# Mutating an antibody Fv against a HEAT repeat protein

The target is a HEAT repeat domain-containing protein from a marine sediment metagenome, and the sequence here may be a single domain of it. The site spans several helices and their connecting loops, mixing charged and hydrophobic side chains.

Target sequence: MAENKDVEGLIGVLIHNKNKHIVKRAIFALGEIKDKKAVEPLIEVGLKSGLITIRSAAIRALGDIGSNEAVKPLTMLMNDEKEKLNVREEISEVLGKIASEEVVTSLIAALG

Starting Fv: VH: EVQLQQSGAELVKAGASVKLSCPASGLTFNRYSYHWVKQRPEQGLEWIGRIGVADGDTKFDPKFQGKATITADTSSNTAYLQLSSLTSEDTAVYYCARSRGAVFDYWGQGTTLTVSS VL: DIQMTQSSSSFSVSLGDRVTITCKATEDIDDILAWYQQKPGSAPRLLISGASNLETGVPSRFSGSGSGKDYTLSITSLQTEDVATYYCQQDYTDTVTFGGGTKLEIK

This is the structural model for those sequences.
Amino acid sequence: MAENKDVEGLIGVLIHNKNKHIVKRAIFALGEIKDKKAVEPLIEVGLKSGLITIRSAAIRALGDIGSNEAVKPLTMLMNDEKEKLNVREEISEVLGKIASEEVVTSLIAALG
Amino acid sequence: EVQLQQSGAELVKAGASVKLSCPASGLTFNRYSYHWVKQRPEQGLEWIGRIGVADGDTKFDPKFQGKATITADTSSNTAYLQLSSLTSEDTAVYYCARSRGAVFDYWGQGTTLTVSS
Amino acid sequence: DIQMTQSSSSFSVSLGDRVTITCKATEDIDDILAWYQQKPGSAPRLLISGASNLETGVPSRFSGSGSGKDYTLSITSLQTEDVATYYCQQDYTDTVTFGGGTKLEIK
């Protein structure tokens, strides 16, 4: 299957495409696929986007993927007073989601 | 952290070619686009073109078609700008920059090119 | 290609001034607009992305606004370090263009 090509293609859209609607859909798809390859580009391009709708989409996608790699960048953005309050609150929800997945992973490892 | 450490100043004779380098460090080089921007003395910024490293795709401002070639080497994480058939009009500072979406968030320090008769 | 026009090439300014720099695109660029600051001998520095988003480390006295074809960079309470040349830039059509630049000079 071309799943890796699909992920790399979506990452390419995130990084290079100029149409915010197409970029937003690519971010949503990356969150659904949950491939950790998307984490670095979502942090570097999505979270840093000048467009609030793209930042919000990236925050949600990072929560859906659940990688610890996103915790520090998301925490920094949540504490940034220049960021909109509703976006900062969304980050809080996402960080809770990532933390919950860590607990489940740790329990599975301990029971194994 | 991301750094674009451009090659040093160049003095080149008219009619020759030159290849400028932009090694990148502190980031995933292969996924991003690298752009070249020209600035003549006391003049504004002119976009030359870019390369998408992942697919090797290039695009140029029409004014630089046939003048400029942009390449990337993933083994050294370096973007290159080659300028051919140099004239005094090519005397300028040349910047490389990484794009994040539609903006240039990291810039090299610039390479001064002087074209002599 | 989309052309970017900054109608003023220079302003004479005083410290503490409110300064407004304009940029006009030939087509609607859907807020795909950036502002850069450049001091002599240095590379440009990204200030604003998405027409109005202040980049990390940029002082809050800078702001960006506008939509469609017409965009503005504002500096409130001008400081010495803000004396520079400012460029707008679009990449809506994957062919990048810059405005001609607006240089701030002390009276």
């Amino acid at each position: 299957m071309a799943e890796n090509k699909d992920v790399e293609g979506l990452i390419g859209v995130l990084i290079h495409n100029k149409n915010k609607h197409i970029v937003k859909r690519a971010i949503f798809a990356l969150g659904e696929i949950k491939d950790k390859k998307a984490v670095e580009p979502l942090i570097e391009v999505g979270l840093k986007s000048g467009l609030i709708t793209i930042r919000s989409a990236a925050i949600r996608a990072l929560g859906d993927i659940g990688s610890n790699e996103a915790v520090k960048p998301l925490t920094m953005l949540m504490n940034d007073e220049k960021e909109k309050l509703n976006v900062r609150e969304e980050i809080s929800e996402v960080l809770g989601k990532i933390a919950s997945e860590e607990v489940v992973t740790s329990l599975i490892a301990a029971l194994g | 952290e991301v750094q674009l450490q451009q090659s040093g100043a160049e003095l080149v004779k008219a009619g020759a070619s030159v290849k400028l380098s932009c090694p990148a460090s502190g980031l995933t080089f292969n996924r991003y686009s690298y752009h070249w921007v020209k600035q003549r003395p006391e003049q504004g910024l002119e976009w030359i073109g870019r390369i998408g490293v992942a697919d090797g795709d290039t695009k140029f401002d029409p004014k630089f078609q046939g003048k400029a070639t942009i390449t990337a080497d993933t083994s050294s994480n370096t973007a290159y700008l080659q300028l051919s058939s140099l004239t005094s009009e090519d005397t300028a500072v040349y910047y490389c920059a990484r794009s994040r979406g539609a903006v240039f968030d990291y810039w090299g320090q610039g390479t001064t090119l002087t074209v002599s008769s | 290609d989309i052309q970017m026009t900054q109608s003023s090439s220079s302003f004479s300014v005083s410290l503490g001034d409110r300064v407004t720099i304009t940029c006009k695109a030939t087509e609607d660029i859907d807020d795909i607009l950036a502002w850069y600051q450049q001091k002599p001998g240095s590379a440009p520095r990204l200030l604003i992305s998405g027409a109005s988003n202040l980049e990390t480390g940029v002082p809050s006295r800078f702001s960006g606004s506008g939509s469609g074809k017409d965009y503005t960079l504002s500096i409130t309470s001008l400081q010495t370090e803000d004396v520079a040349t400012y460029y707008c830039q679009q990449d809506y059509t994957d062919t990048v263009t810059f405005g001609g630049g607006t240089k701030l000079e002390i009276k």

Numbering is sequential along each chain. All structures and binding effects are computed rather than measured, so they may be mistaken. Each round mutates the reference, meaning the best design so far.

## Round 1

Heavy S33F and R100H, with light I32V and S49I, make predicted affinity much lower. In the reference, heavy S33 hydrogen-bonds to target H16, while heavy R100 lies against target V45 and K48 and bonds to the K48 backbone. Both light positions are marginal. Phenylalanine lacks serine's hydroxyl and histidine lacks arginine's reach, but the variant has no reliable pose, and blame cannot be assigned.

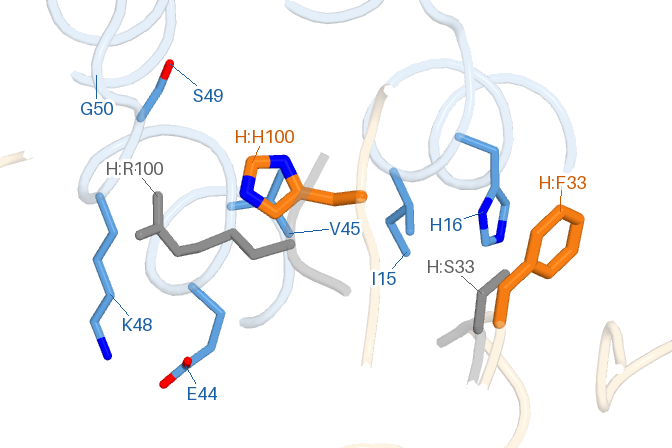
Heavy R100H and S33F near target H16, V45 and K48, with old side chains gray, new ones orange and target residues blue. Throughout, dashed lines are the polar contacts of just the one model drawn; the text counts only contacts that most of the models share.

## Round 2

With heavy R31W, R100K and D105E plus light G50S, predicted affinity is again far lower. Heavy R31 in the reference forms a salt bridge with target E8, packs against target I11 and I15, and makes a backbone hydrogen bond to target H16. Tryptophan cannot supply that charge. Heavy R100 also changes again, and with no dependable pose the cause stays open.

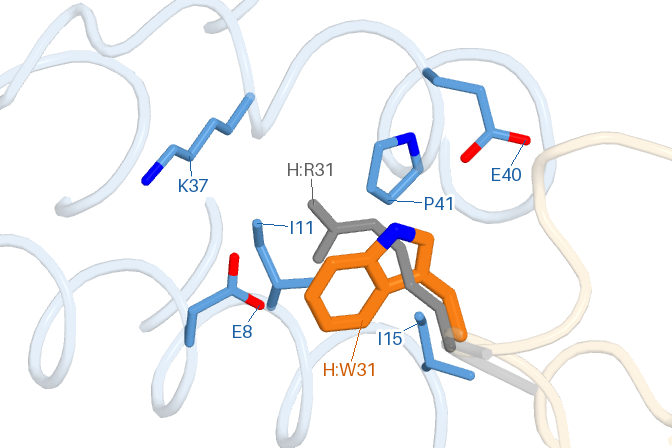
Heavy R31W, overlaid on the reference pose, near target E8, I11 and I15.

## Round 3

Heavy Y32V alone leaves predicted affinity much lower. This CDR-H1 tyrosine rests on target I15 and V45 and hydrogen-bonds to target E40. The variant cannot be placed with confidence. Valine is probably too short to span the same surface, and it has no hydroxyl.

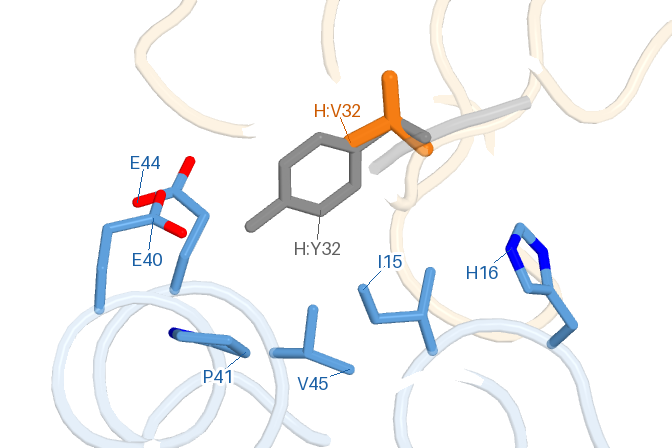
Heavy Y32V, overlaid on the reference pose, near target I15, E40 and V45.

## Round 4

Heavy S99D and light N53K give a much higher predicted affinity, and the variant becomes the reference. Light N53 in CDR-L2 packs on target G50 and hydrogen-bonds to target R55; lysine packs on both without that bond. Heavy 99 in CDR-H3 makes no stable contact as either residue.

Light S49 gains a hydrogen bond to the target G50 backbone. Around target K18, light D91 trades packing for a backbone hydrogen bond, heavy A102 loses its packing and light D94 loses its salt bridge. These shifts do not readily explain so large a gain.

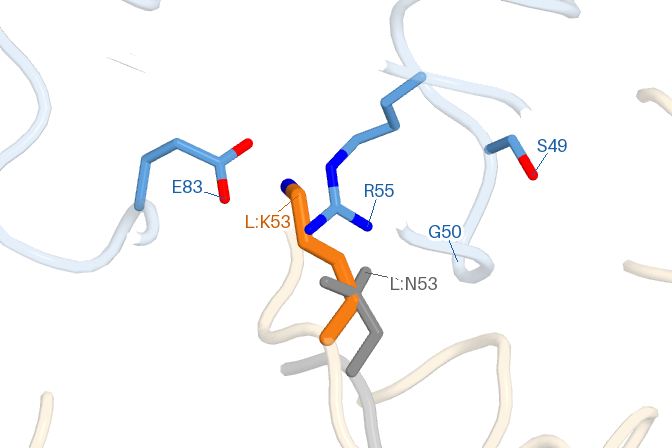
Light N53K beside target G50 and R55.

## Round 5

Predicted affinity is higher with heavy G52I, which is carried forward. Glycine at this CDR-H2 position has no lasting contact, whereas isoleucine packs against target H16, plausibly filling an empty space. Salt bridges also appear from heavy R31 to target E40 and from heavy D99 to target K18, while the new hydrogen bonds from round 4 disappear.

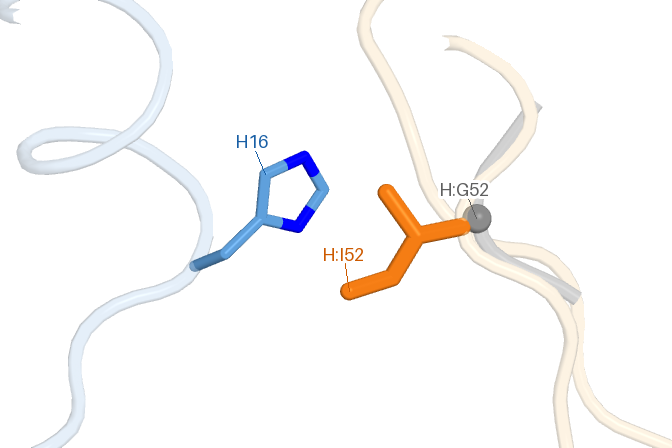
Heavy G52I beside target H16.

## Round 6

Light K53T and Y92K leave predicted affinity about the same, so the reference stands. Threonine keeps the packing on target G50 and hydrogen-bonds to its backbone and to target R55. Light 92 only grazes target K18 either way. The lysine at light 53 therefore appears dispensable.

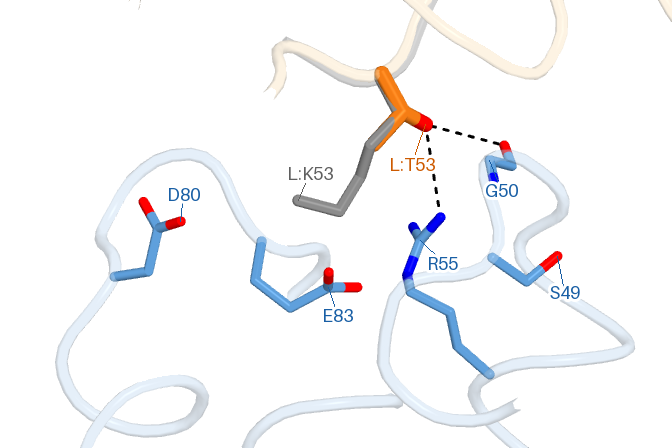
Light K53T near target G50 and R55.

## Round 7

Heavy T28Y with light I32V makes little difference to predicted affinity, and neither is kept. The tyrosine packs on target E40, which threonine only brushes, while light 32 remains marginal. Heavy R31 leaves target E8 and I11 for target P41 and the K37 backbone, so gains and losses may cancel. This tolerance also suggests that light I32V is not the main problem in round 1.

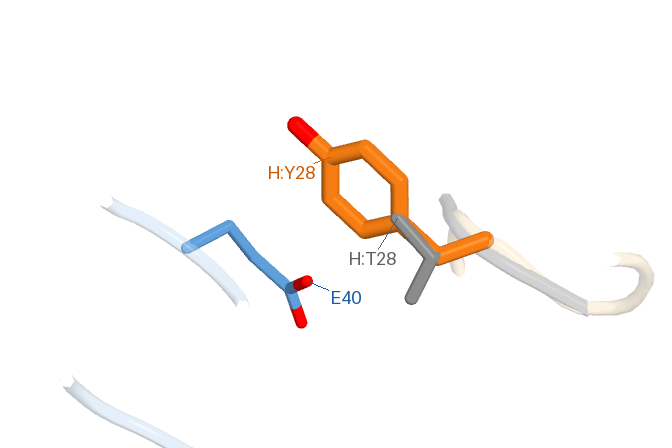
Heavy T28Y beside target E40.

## Round 8

For heavy Y32R with light S49T, predicted affinity is far lower. Neither new residue holds a contact, and the Fv shifts. Besides the tyrosine's interactions, the design loses heavy R31's contacts with target I15 and E40 and heavy R98's salt bridge to target E44. Given round 3, removing the tyrosine is the likelier cause: arginine has length but no aromatic ring to lay against hydrophobic residues.

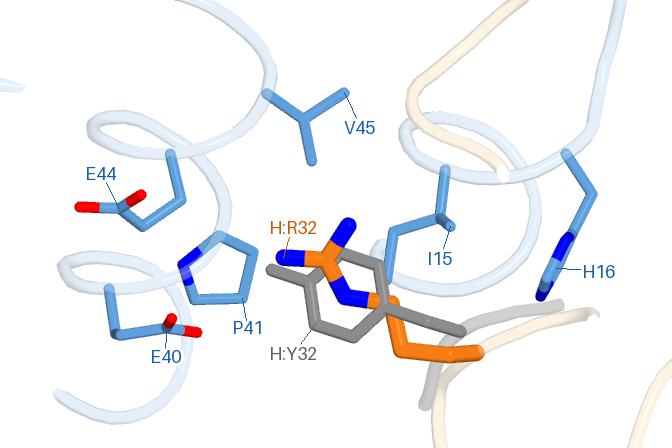
Heavy Y32R near target I15, E40 and V45.

## Round 9

Heavy T28A and R98D result in much lower predicted affinity. Heavy R98 in the reference packs on target E44 and pairs with its charge. Aspartate would put a negative charge there, where heavy D105 already sits close, and repulsion is a plausible cause, though the mutations are not separated. The Fv adopts another pose, with heavy D98 bridging to target K84 and heavy A28 bonding backbone to backbone with target K82.

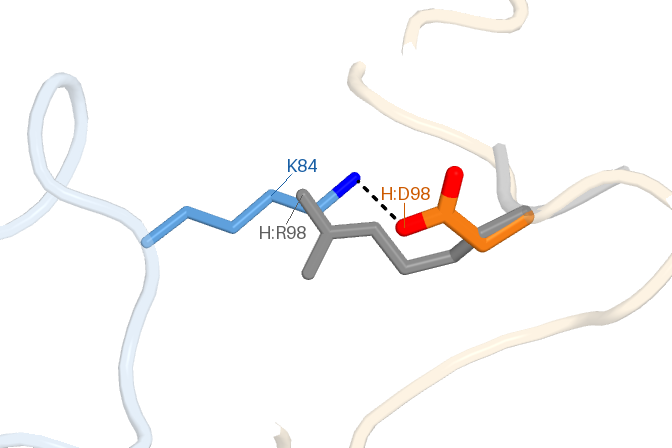
Heavy R98D near target K84, with the reference binder overlaid on the variant's pose.

## Round 10

Heavy A102F and F104L, together with light K53T and Y92K, yield higher predicted affinity, and all four enter the reference. Heavy A102 in CDR-H3 scarcely reaches target K18, but phenylalanine packs on target K18, K20, L51 and I54. Its ring suits both the hydrophobic residues and the lysines' aliphatic stems. Heavy 104 has no stable target contact before or after.

Light I32 gains packing on target L51, light D91 regains packing on target K18, and light D30 adds a backbone hydrogen bond to target K20. Heavy Y32 and R100 lose their packing on target V45 and E44, respectively. Since the light pair is neutral in round 6, the heavy pair probably drives the gain. Contacts point to A102F, but no variant separates it from F104L.

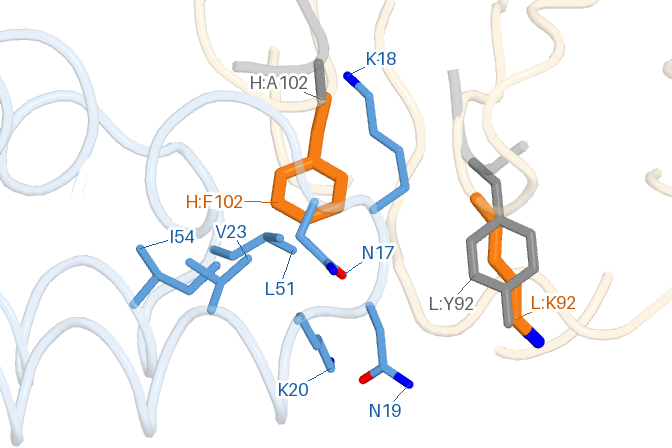
Heavy A102F and light Y92K, with target K18, K20, L51 and I54.

## Round 11

Heavy I52K leaves predicted affinity essentially unchanged and is not adopted. Lysine packs on target H16 as isoleucine does, presumably through its carbon chain, and heavy S33 regains its hydrogen bond to that histidine.

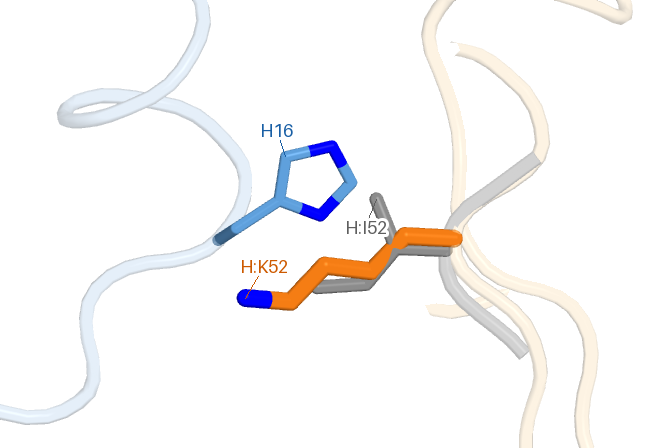
Heavy I52K beside target H16.

## Round 12

Predicted affinity holds level with heavy T28S and A54K plus light K92Y and T95I, so the reference is retained. Heavy 28 and light 95 make no steady contact, heavy K54 only skims target E8, and light 92 stays at the fringe of target K18. These positions seem too peripheral to matter much.

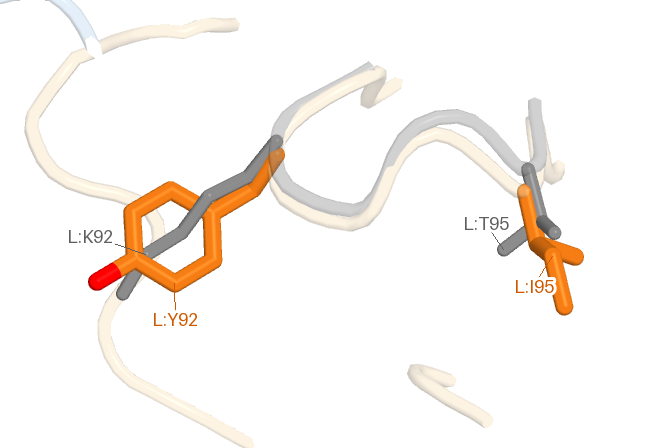
Light K92Y and T95I, with no target residue near enough to draw.

## Round 13

Heavy I52V and light L54Q produce a similar predicted affinity and are not carried forward. Valine still packs on target H16, and heavy S33 again bonds to it. Glutamine preserves leucine's packing on target K82 and adds a hydrogen bond, which may bring little because it competes with water.

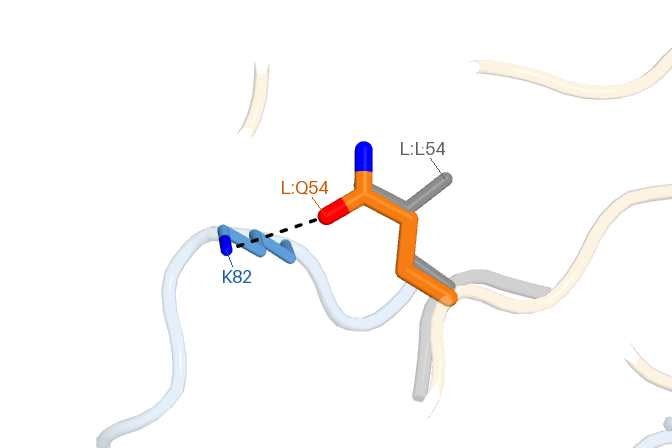
Light L54Q beside target K82.

## Round 14

On its own, heavy I52V also leaves predicted affinity about the same, and isoleucine stays. The contacts with target H16 match those in round 13, implying that light L54Q is close to neutral too. Valine, isoleucine and lysine all serve here, so having a side chain that reaches the histidine seems to matter more than its identity.

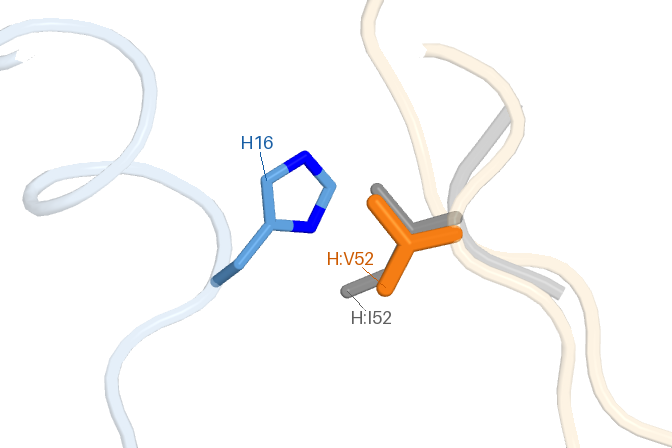
Heavy I52V beside target H16.

## Round 15

With light T53G and L54M, predicted affinity shows no clear change, and the reference remains. Glycine gives up threonine's packing and hydrogen bond at target G50, while methionine packs on target K82 like leucine. Heavy F102 exchanges target I54 for V23. This part of CDR-L2 appears permissive.

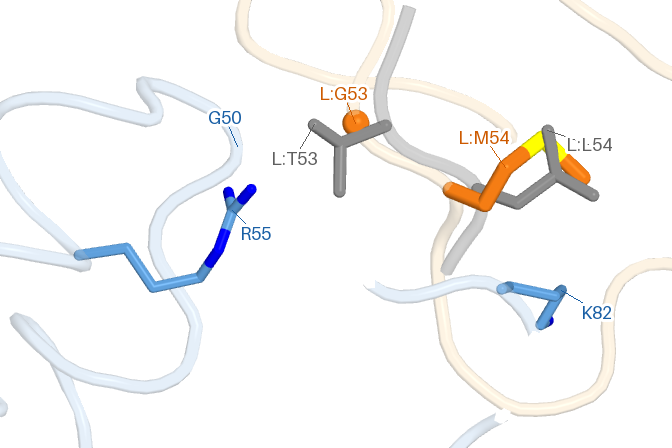
Light T53G and L54M near target G50, R55 and K82.

## The resulting design

The best design is the one from round 10, with a confidently modelled interface and much higher predicted affinity than the start. It carries heavy G52I, S99D, A102F and F104L, and light N53T and Y92K.

Final Fv: VH: EVQLQQSGAELVKAGASVKLSCPASGLTFNRYSYHWVKQRPEQGLEWIGRIIVADGDTKFDPKFQGKATITADTSSNTAYLQLSSLTSEDTAVYYCARDRGFVLDYWGQGTTLTVSS VL: DIQMTQSSSSFSVSLGDRVTITCKATEDIDDILAWYQQKPGSAPRLLISGASTLETGVPSRFSGSGSGKDYTLSITSLQTEDVATYYCQQDKTDTVTFGGGTKLEIK

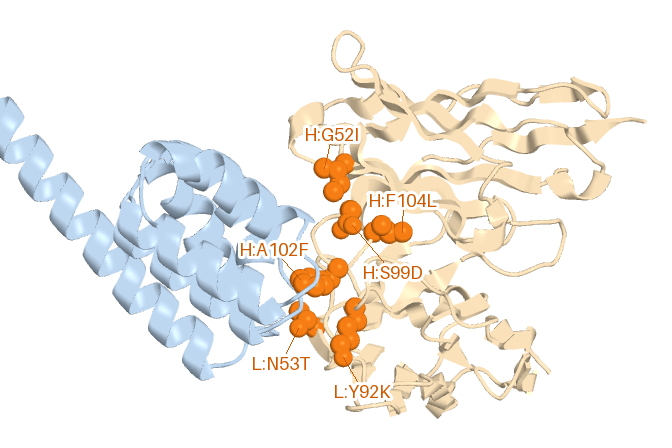
The final complex, with the target pale blue, the binder pale orange and side chains that differ from the start as orange spheres.

## What this target wants

The predictions favor tyrosine at heavy 32 against target I15, a side chain at heavy 52 that packs on target H16, and probably a large hydrophobic ring at heavy 102 among target K18, K20, L51 and I54.

They also favor complementary charges, though these positions are never changed singly. Arginines at heavy 31 and 98 meet target E8, E40 and E44, and heavy R100 reaches the target K48 backbone. Aspartates at heavy 99 and light 91 pair with target K18, and light D30 pairs with target K20.

Light 53, 54 and 92 offer room to vary, and an extra hydrogen bond in CDR-L2 brings no predicted gain. Avoid valine or arginine at heavy 32, glycine at heavy 52 and an acid at heavy 98. Treat heavy R31, S33 and R100 cautiously, since every combination that replaces any of them has much lower predicted affinity.